User: The target is a helix-turn-helix domain-containing protein from Actinomycetes, and the binder is an antibody Fv.

Target sequence: MSAPGNGSGPSWRLYRIPEAMQLLSLSRTVIYEQIRAGRLRSVRQGRARLIPADAIADYVALLITESGHDDGRPA

Starting heavy and light chains: VH: QVQLQESGPGLVKPSQTLSLTCSFSGFSLSKFHLKIGWIRQPSGKGLEWLAYINYDDSTNYNPSLKSRLTISKDTSKNQVSLKITSVTAADTAVYFCARSISRPFDYWGQGTLVTVSS VL: DIQMTQSTSSLSASVGDRVTITCRASQRIDVFLAWYQQKPGKAVKLLIYYANYLLSGVPSRFSGSGSGTDYTLTISSLQQEDFATYFCQQLYSSSATFGQGTKLEIK

The predicted pose of the binder on its target:
């Protein structure tokens, strides 16, 4: 069992693919391509493929980094 | 270096169509996670989202304004345009275009003021 | 249709103060929320996304927290350049709804 961190987050919530499509604003095809490429983490629960909430957040952070924002850039 | 710049007419008369153009550089709208959106701000008021357009030309509109809005893009010119029909004084605002990564808007233009007045 | 409420429209503070700005959603949005800074005549800046992810280049004195419907932006030691208007935005649905803004003014 995970211990709570600083504040509550949605890191334990899992989303079905249609929900992840909405949350990321991406097509089903793109979602599966990003999963296959290891860029978007997923888990299997029975026959369902589910996307953890923290995987969504990390994926958008990756996209932001790739789109021209430098890590650690001084203010 | 990502940049966006709005251009518009400055002054529009009531009942006319307002046309706005967002010119951008430093990125391409061919990437599947990128969008351009339009947001406006009446003087002394908050931000109101209007529309966005995706890399694949699909669009989303603010439902309260949808009948008056058209967003389009011209990939060859790196431009996104917004039209608002049948304007009134309530459409007077600063109009911003902004890039979205998935959903957050990470880069914004400086805005262009449009005044609707006779 | 998700409404975002910033109950405080303006807030006065001094350089060095700890400042907290709040935002409430009309339904649960988990942590799918962003914070923006607006200064007159300047482009709006994204500060924080997904409630607590700090955008690269944003000073570490900015932090975000919250879950469900209630969210906060905190500035731990206010600087002269932080006087601005701050907006929250829900990232849960396609409607891109913003709060009405909180203006942070010099005391």
């Amino acid at each position: 069992m995970s211990a709570p961190g600083n504040g509550s987050g949605p890191s334990w919530r899992l989303y079905r693919i249609p929900e992840a499509m909405q949350l990321l604003s991406l097509s089903r095809t793109v979602i599966y391509e990003q999963i296959r490429a290891g860029r978007l983490r997923s888990v299997r629960q029975g026959r369902a493929r589910l996307i953890p909430a923290d995987a969504i957040a990390d994926y958008v952070a990756l996209l932001i980094t790739e789109s021209g924002h430098d890590d650690g850039r001084p203010a | 270096q990502v940049q966006l710049q709005e251009s518009g007419p400055g002054l529009v008369k009531p009942s006319q169509t307002l046309s706005l153009t967002c010119s951008f550089s430093g990125f391409s709208l061919s990437k599947f996670h990128l969008k351009i959106g339009w947001i406006r701000q009446p003087s002394g008021k908050g931000l109101e989202w209007l529309a966005y357009i995706n890399y694949d030309d699909s669009t989303n509109y603010n439902p309260s304004l949808k009948s008056r809005l058209t967003i389009s893009k011209d990939t060859s010119k790196n431009q996104v345009s917004l039209k608002i029909t049948s304007v009134t004084a309530a459409d007077t605002a600063v109009y911003f275009c902004a890039r979205s990564i998935s959903r957050p808007f990470d880069y914004w233009g400086q805005g262009t003021l449009v005044t609707v007045s006779s | 249709d998700i409404q975002m409420t910033q109950s405080t429209s303006s807030l006065s503070a001094s350089v060095g103060d700890r400042v907290t700005i709040t935002c409430r959603a009309s339904q649960r949005i988990d942590v799918f929320l962003a914070w923006y800074q607006q200064k007159p005549g300047k482009a709006v800046k994204l500060l924080i996304y997904y409630a607590n992810y700090l955008l690269s280049g944003v000073p570490s004195r900015f932090s975000g927290s919250g879950s469900g419907t209630d969210y906060t932006l905190t500035i731990s030691s206010l600087q002269q350049e932080d006087f601005a208007t701050y907006f929250c935005q829900q990232l849960y649905s396609s409607s891109a709804t913003f709060g009405q803004g909180t203006k942070l003014e010099i005391k």

What site does the antibody cover?

Reply: It covers a largely hydrophobic, helical patch around target Leu23, Val60, Leu63 and Ile64, bordered by loop residues such as Arg13, Tyr15 and His69. Numbering is sequential along each chain. All structures and binding effects here are inferred by computation, not observed in experiments. Each design is built on and compared with the reference, the best design so far.

User: What does heavy S102L do?

Reply: It is predicted to bind about equally well, so the reference stays. In CDR-H3, serine hydrogen-bonds to the backbone of target Leu24, whereas leucine nestles against target Leu24, Leu26, Tyr59 and Leu63. The added packing may be offset by losing that bond and others elsewhere.

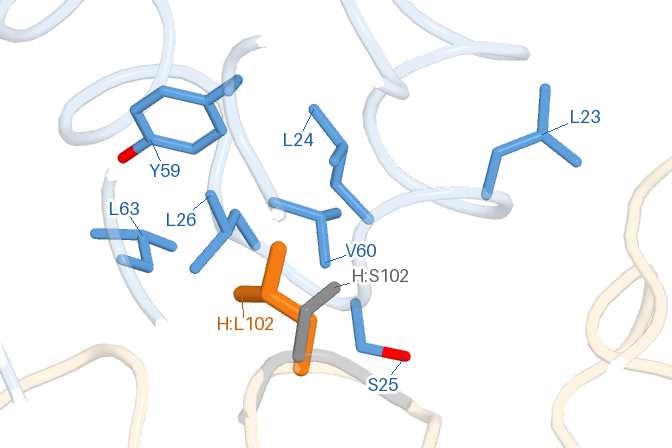
Heavy S102L, with the old side chain gray, the new one orange, and target residues including Leu24, Leu26 and Leu63 blue. The close-ups each come from a single predicted structure, whose polar contacts are dashed; some don't hold up in repeat predictions, and the text doesn't count them.

User: And heavy I101Q with D106H?

Reply: The pair underperforms in silico. In the reference's CDR-H3, Ile101 rests against target Leu63 and Ile64, while Asp106 grazes target His69. The variant cannot be placed reliably, but polar glutamine plausibly suits that hydrophobic patch poorly.

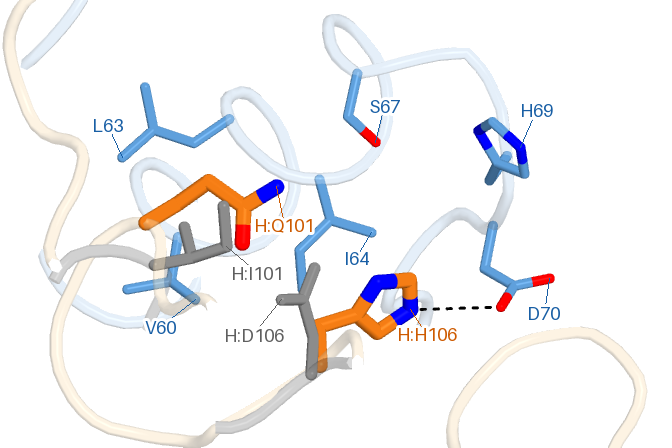
Heavy I101Q and D106H, with target Leu63, Ile64 and His69.

User: What about heavy F32P with H33Y?

Reply: This design is predicted to bind better and becomes the reference. In CDR-H1, Pro32 keeps phenylalanine's contact with target Val30 but gives up Leu26 and Gln34. Heavy Tyr33 still meets target Leu63, without histidine's hydrogen bond to Ser67. These losses do not explain the gain, and neither change can be credited alone.

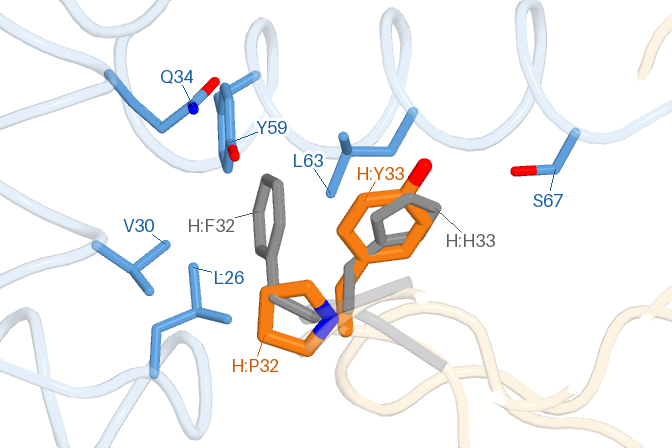
Heavy F32P and H33Y, with target Val30, Leu63 and Ser67.

User: How does light S56D fare?

Reply: It is predicted to destabilize the complex greatly. Neither residue at this CDR-L2 position holds a steady contact, yet the antibody shifts, losing the salt bridge from light Asp30 to target Arg13 and the bond from heavy Arg103 to the target Leu23 backbone. The added charge may be responsible, though local contacts offer no explanation.

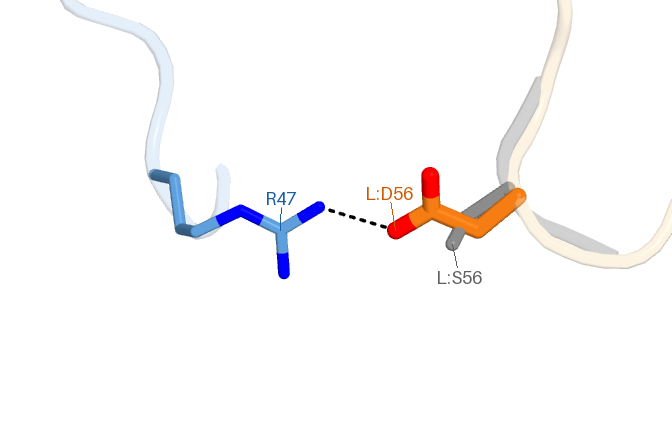
Light S56D and target Arg47, with the old binder laid onto the new pose.

User: Light V31I with A51T?

Reply: The pair outperforms the reference in silico, and both changes carry forward. In CDR-L1, Ile31 reaches target Ala53, where valine has no lasting contact. Position 51 in CDR-L2 makes none either way. The longer hydrophobic side chain may supply the gain, but it is not tested alone.

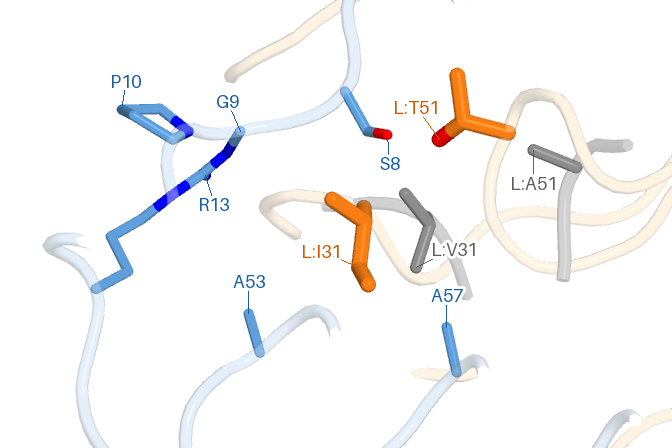
Light V31I and A51T, with target Arg13, Ala53 and Ala57.

User: What does heavy S102L do on this reference?

Reply: Here it is predicted to bind worse. Leucine again trades the bond to the target Leu24 backbone for hydrophobic contacts. Neighbouring heavy Arg103 gains a bond to target Ser25 but loses one to the Leu23 backbone, suggesting that extra packing does not repay these backbone bonds.

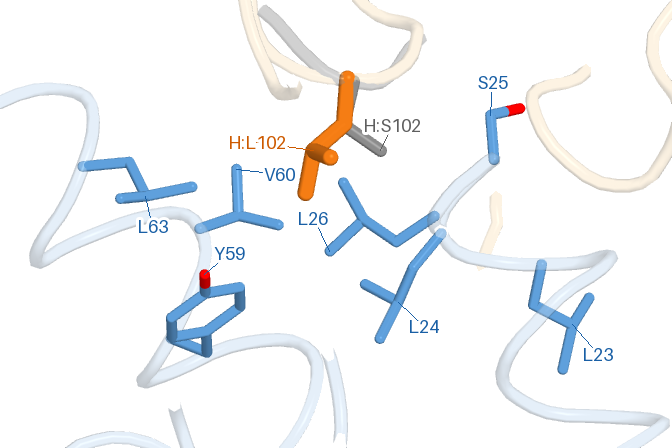
Heavy S102L, with target Leu23, Leu24, Ser25 and Tyr59.

User: Light I31Y with N52Y?

Reply: Predicted binding is far weaker. Light Ile31 touches target Ala53 in the reference, while light Asn52 in CDR-L2 has no steady partner. Tyrosine may be too bulky at position 31, but no dependable arrangement emerges to show it.

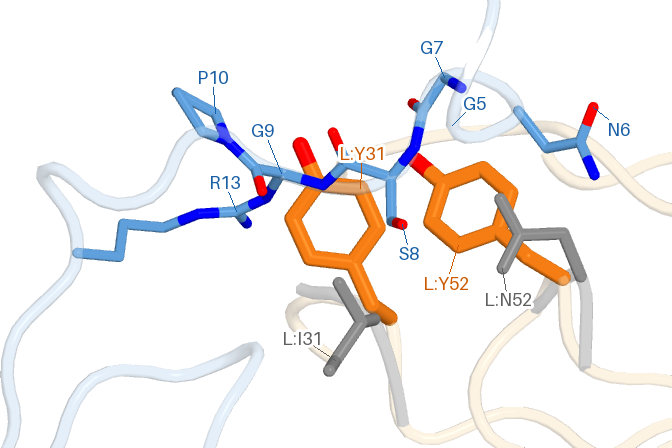
Light I31Y and N52Y laid onto the earlier pose, with target Ser8, Pro10 and Arg13.

User: And light I31L with L55M?

Reply: This design underperforms by a wide margin in silico. It replaces the isoleucine against target Ala53 and a CDR-L2 leucine that just brushes target Ile64. Both changes preserve hydrophobicity, so shape may matter, although the variant's placement is uncertain.

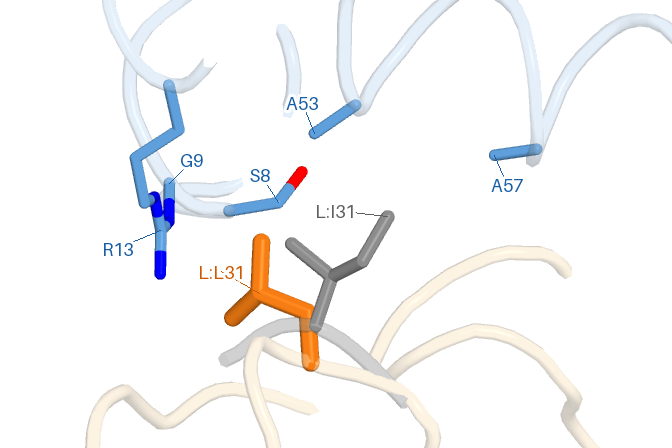
Light I31L laid onto the earlier pose, with target Arg13 and Ala53.

User: What happens with heavy R99K and light Y50W?

Reply: Together they are predicted to bind much more weakly. Lysine in CDR-H3 skims target Ser67 as arginine does, and tryptophan in CDR-L2 keeps tyrosine's contacts with target Ala57 and Val60. However, the antibody shifts, perhaps to fit the larger ring, and heavy Arg103 loses its bond to the target Leu23 backbone.

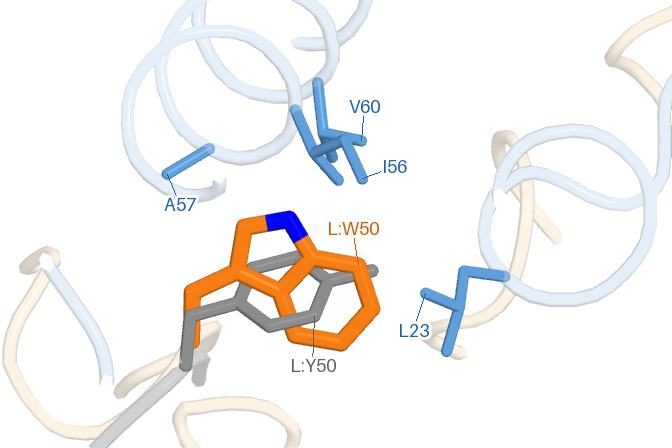
Light Y50W, with target Ile56, Ala57 and Val60.

User: Heavy S102L together with R103H?

Reply: The combination is predicted to destabilize the complex. Leucine again swaps a backbone bond for packing. Arginine bonds to the backbones of target Gln22 and Leu23, whereas histidine keeps Leu23 and adds Ser25. Light Tyr53 also loses target Asp58 and Ala61, so the cost may be spread across the interface.

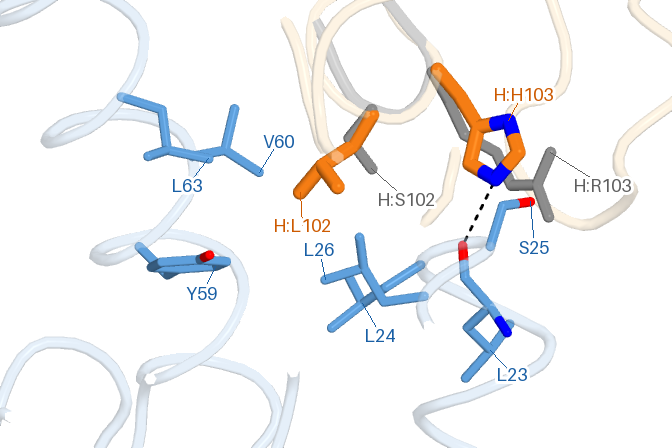
Heavy S102L and R103H, with target Leu23, Leu24 and Ser25.

User: How about light F32Y with Y53R?

Reply: It is predicted to bind far worse. In the reference, light Phe32 lies against target Tyr15, Leu23 and Ile56, while light Tyr53 covers target Ala57 and Ala61 and hydrogen-bonds to Asp58. Added polarity may suit these surfaces poorly, but the variant has no trustworthy placement.

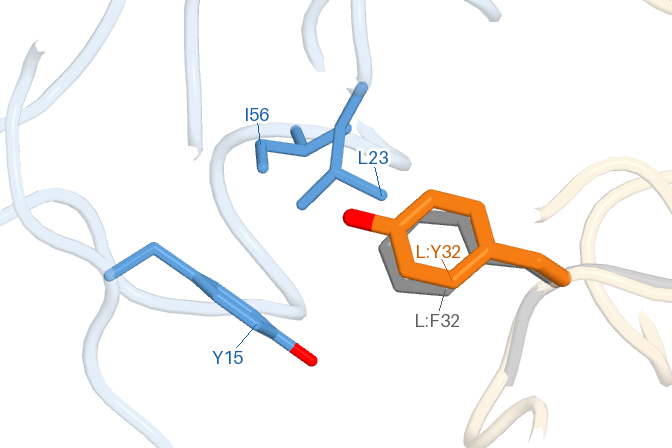
Light F32Y laid onto the earlier pose, with target Tyr15, Leu23 and Ile56.

User: And light F32M with Y53R?

Reply: This also underperforms heavily in silico. The antibody sits differently, with methionine against target Arg13 and Leu14, and arginine bonded to target Gln45 and the Arg44 backbone. Y53R is common to both designs, which makes it a suspect without isolating it.

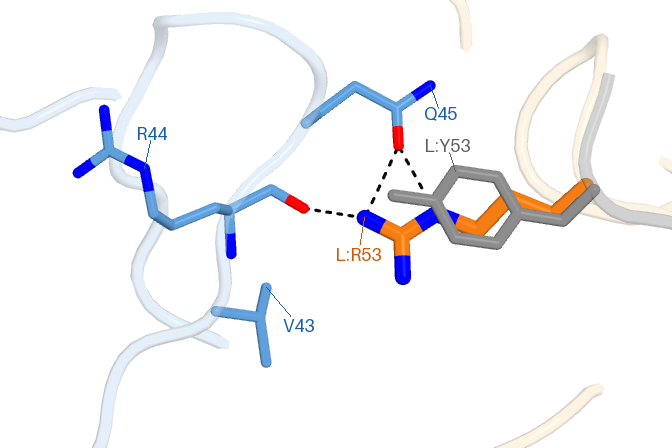
Light Y53R and target Arg44 and Gln45, with the old binder laid onto the new pose.

User: Heavy R99S with light Y49N?

Reply: The prediction is much weaker binding. Heavy Arg99 only grazes target Ser67, but light Tyr49, a framework residue, leans on target Ala61 and Ile64. Losing that ring is a plausible cause, though the new contacts cannot be modelled with confidence.

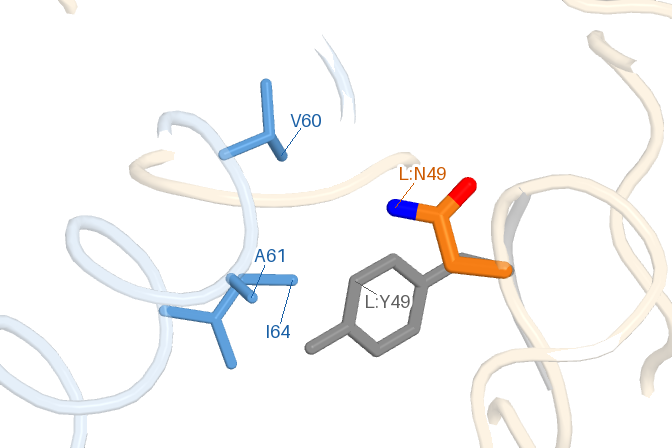
Light Y49N laid onto the earlier pose, with target Val60, Ala61 and Ile64.

User: What does light Y92F do?

Reply: It is predicted to bind more tightly and becomes the reference. Either ring at this CDR-L3 position sits against target Leu23. Dropping the hydroxyl may suit those hydrophobic surroundings, although the unchanged contact does not settle why.

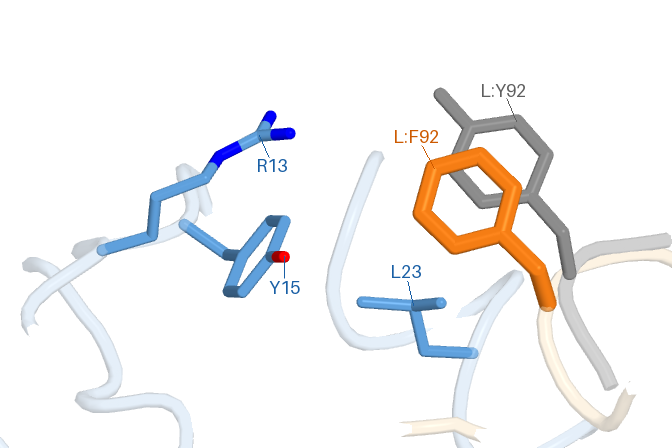
Light Y92F, with target Arg13, Tyr15 and Leu23.

User: Light D30L?

Reply: This change is predicted to destabilize the complex severely. Aspartate in CDR-L1 hydrogen-bonds to target Ser11 and Tyr15 and lies against Arg13. Leucine touches target Arg13 and Tyr15, but its side chain offers neither hydrogen bonds nor a complementary charge, which probably explains the loss.

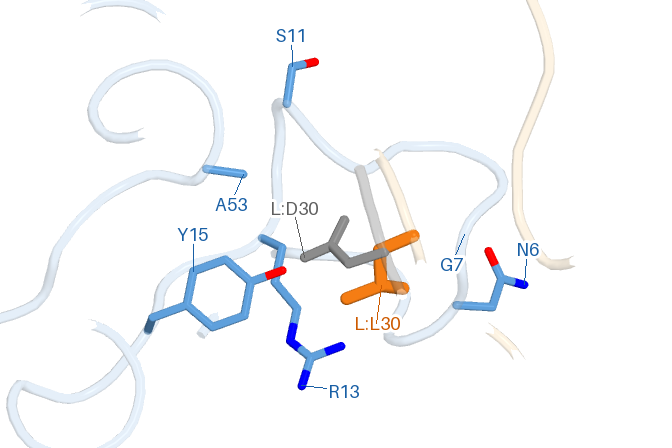
Light D30L, with target Ser11, Arg13 and Tyr15.

User: How does heavy I101W fare?

Reply: It underperforms in silico. Tryptophan keeps isoleucine's contacts with target Leu63 and Ile64 and adds Ser67. Although heavy Tyr33 gains contacts, heavy Arg99 loses its bond to the target Ser67 backbone, and heavy Asp106 loses target His69. The bulk may displace that target loop.

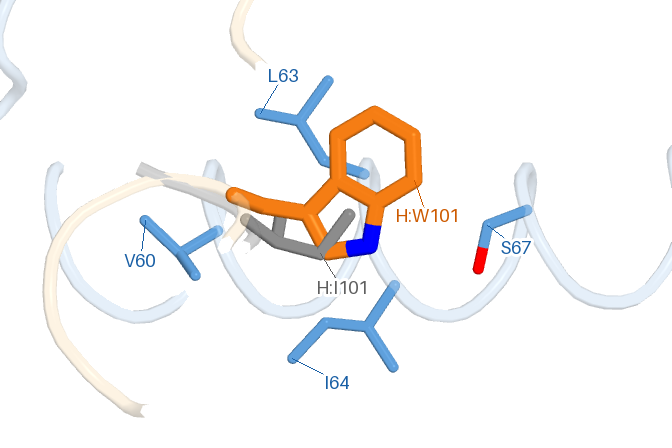
Heavy I101W, with target Leu63, Ile64 and Ser67.

User: Heavy Y33S with Y52W?

Reply: Predicted binding is about unchanged, so neither is kept. Serine bonds to the target Leu24 backbone in place of tyrosine's contact with Leu63, and tryptophan in CDR-H2 loses a faint touch on target Ser25. The antibody shifts, with heavy Tyr55 gaining target Leu26 and heavy Pro32 leaving target Val30, so gains and losses may cancel.

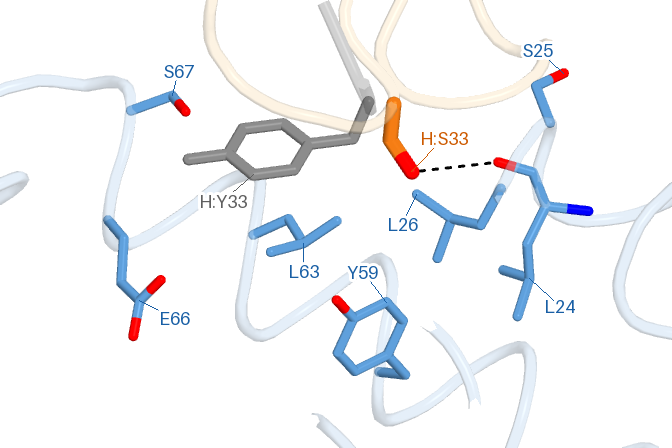
Heavy Y33S, with target Leu24, Ser25 and Leu63.

User: Which design is best overall?

Reply: The one carrying heavy F32P and H33Y with light V31I, A51T and Y92F. It is predicted to bind far better than the start, and its interface is modelled with confidence.

Final sequences: VH: QVQLQESGPGLVKPSQTLSLTCSFSGFSLSKPYLKIGWIRQPSGKGLEWLAYINYDDSTNYNPSLKSRLTISKDTSKNQVSLKITSVTAADTAVYFCARSISRPFDYWGQGTLVTVSS VL: DIQMTQSTSSLSASVGDRVTITCRASQRIDIFLAWYQQKPGKAVKLLIYYTNYLLSGVPSRFSGSGSGTDYTLTISSLQQEDFATYFCQQLFSSSATFGQGTKLEIK

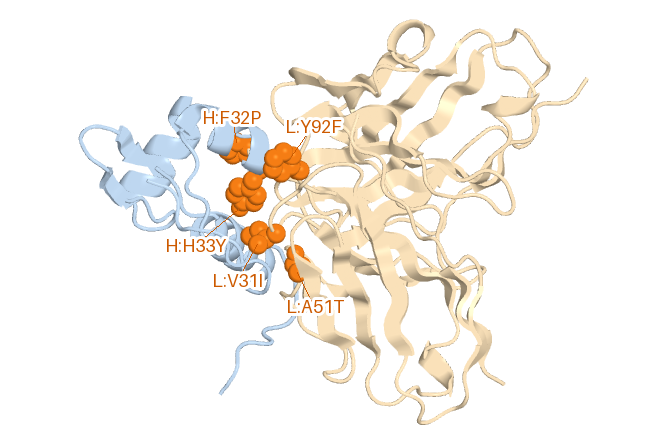
The final complex, with the target pale blue, the binder pale orange and side chains that differ from the start as orange spheres.

User: What does this target want from a binder?

Reply: The predictions favor closely fitted hydrophobic side chains over the helices. On the light chain, that means Phe32 and Phe92 at target Leu23, Ile31 at target Ala53, and Tyr49, Tyr50 and Tyr53 along target Ala57 to Ile64. On the heavy chain, it means Ile101 at target Leu63 and Ile64, with the Pro32 and Tyr33 pair at target Val30 and Leu63.

Around this core they favor polar partners: light Asp30 for target Ser11 and Tyr15, and heavy Ser102 and Arg103 for the target backbone from Gln22 to Leu24. In the final model, heavy Arg99, Asp106 and Tyr107 and light Ser56 hydrogen-bond to the target loop from Ser67 to Gly72.

They disfavor leucine at light 30, aspartate at light 56 and tryptophan at heavy 101, and leucine at heavy 102 brings no gain. Replacing light Ile31, Phe32, Tyr49, Tyr50 or Tyr53 also looks risky, though that evidence comes only from paired changes.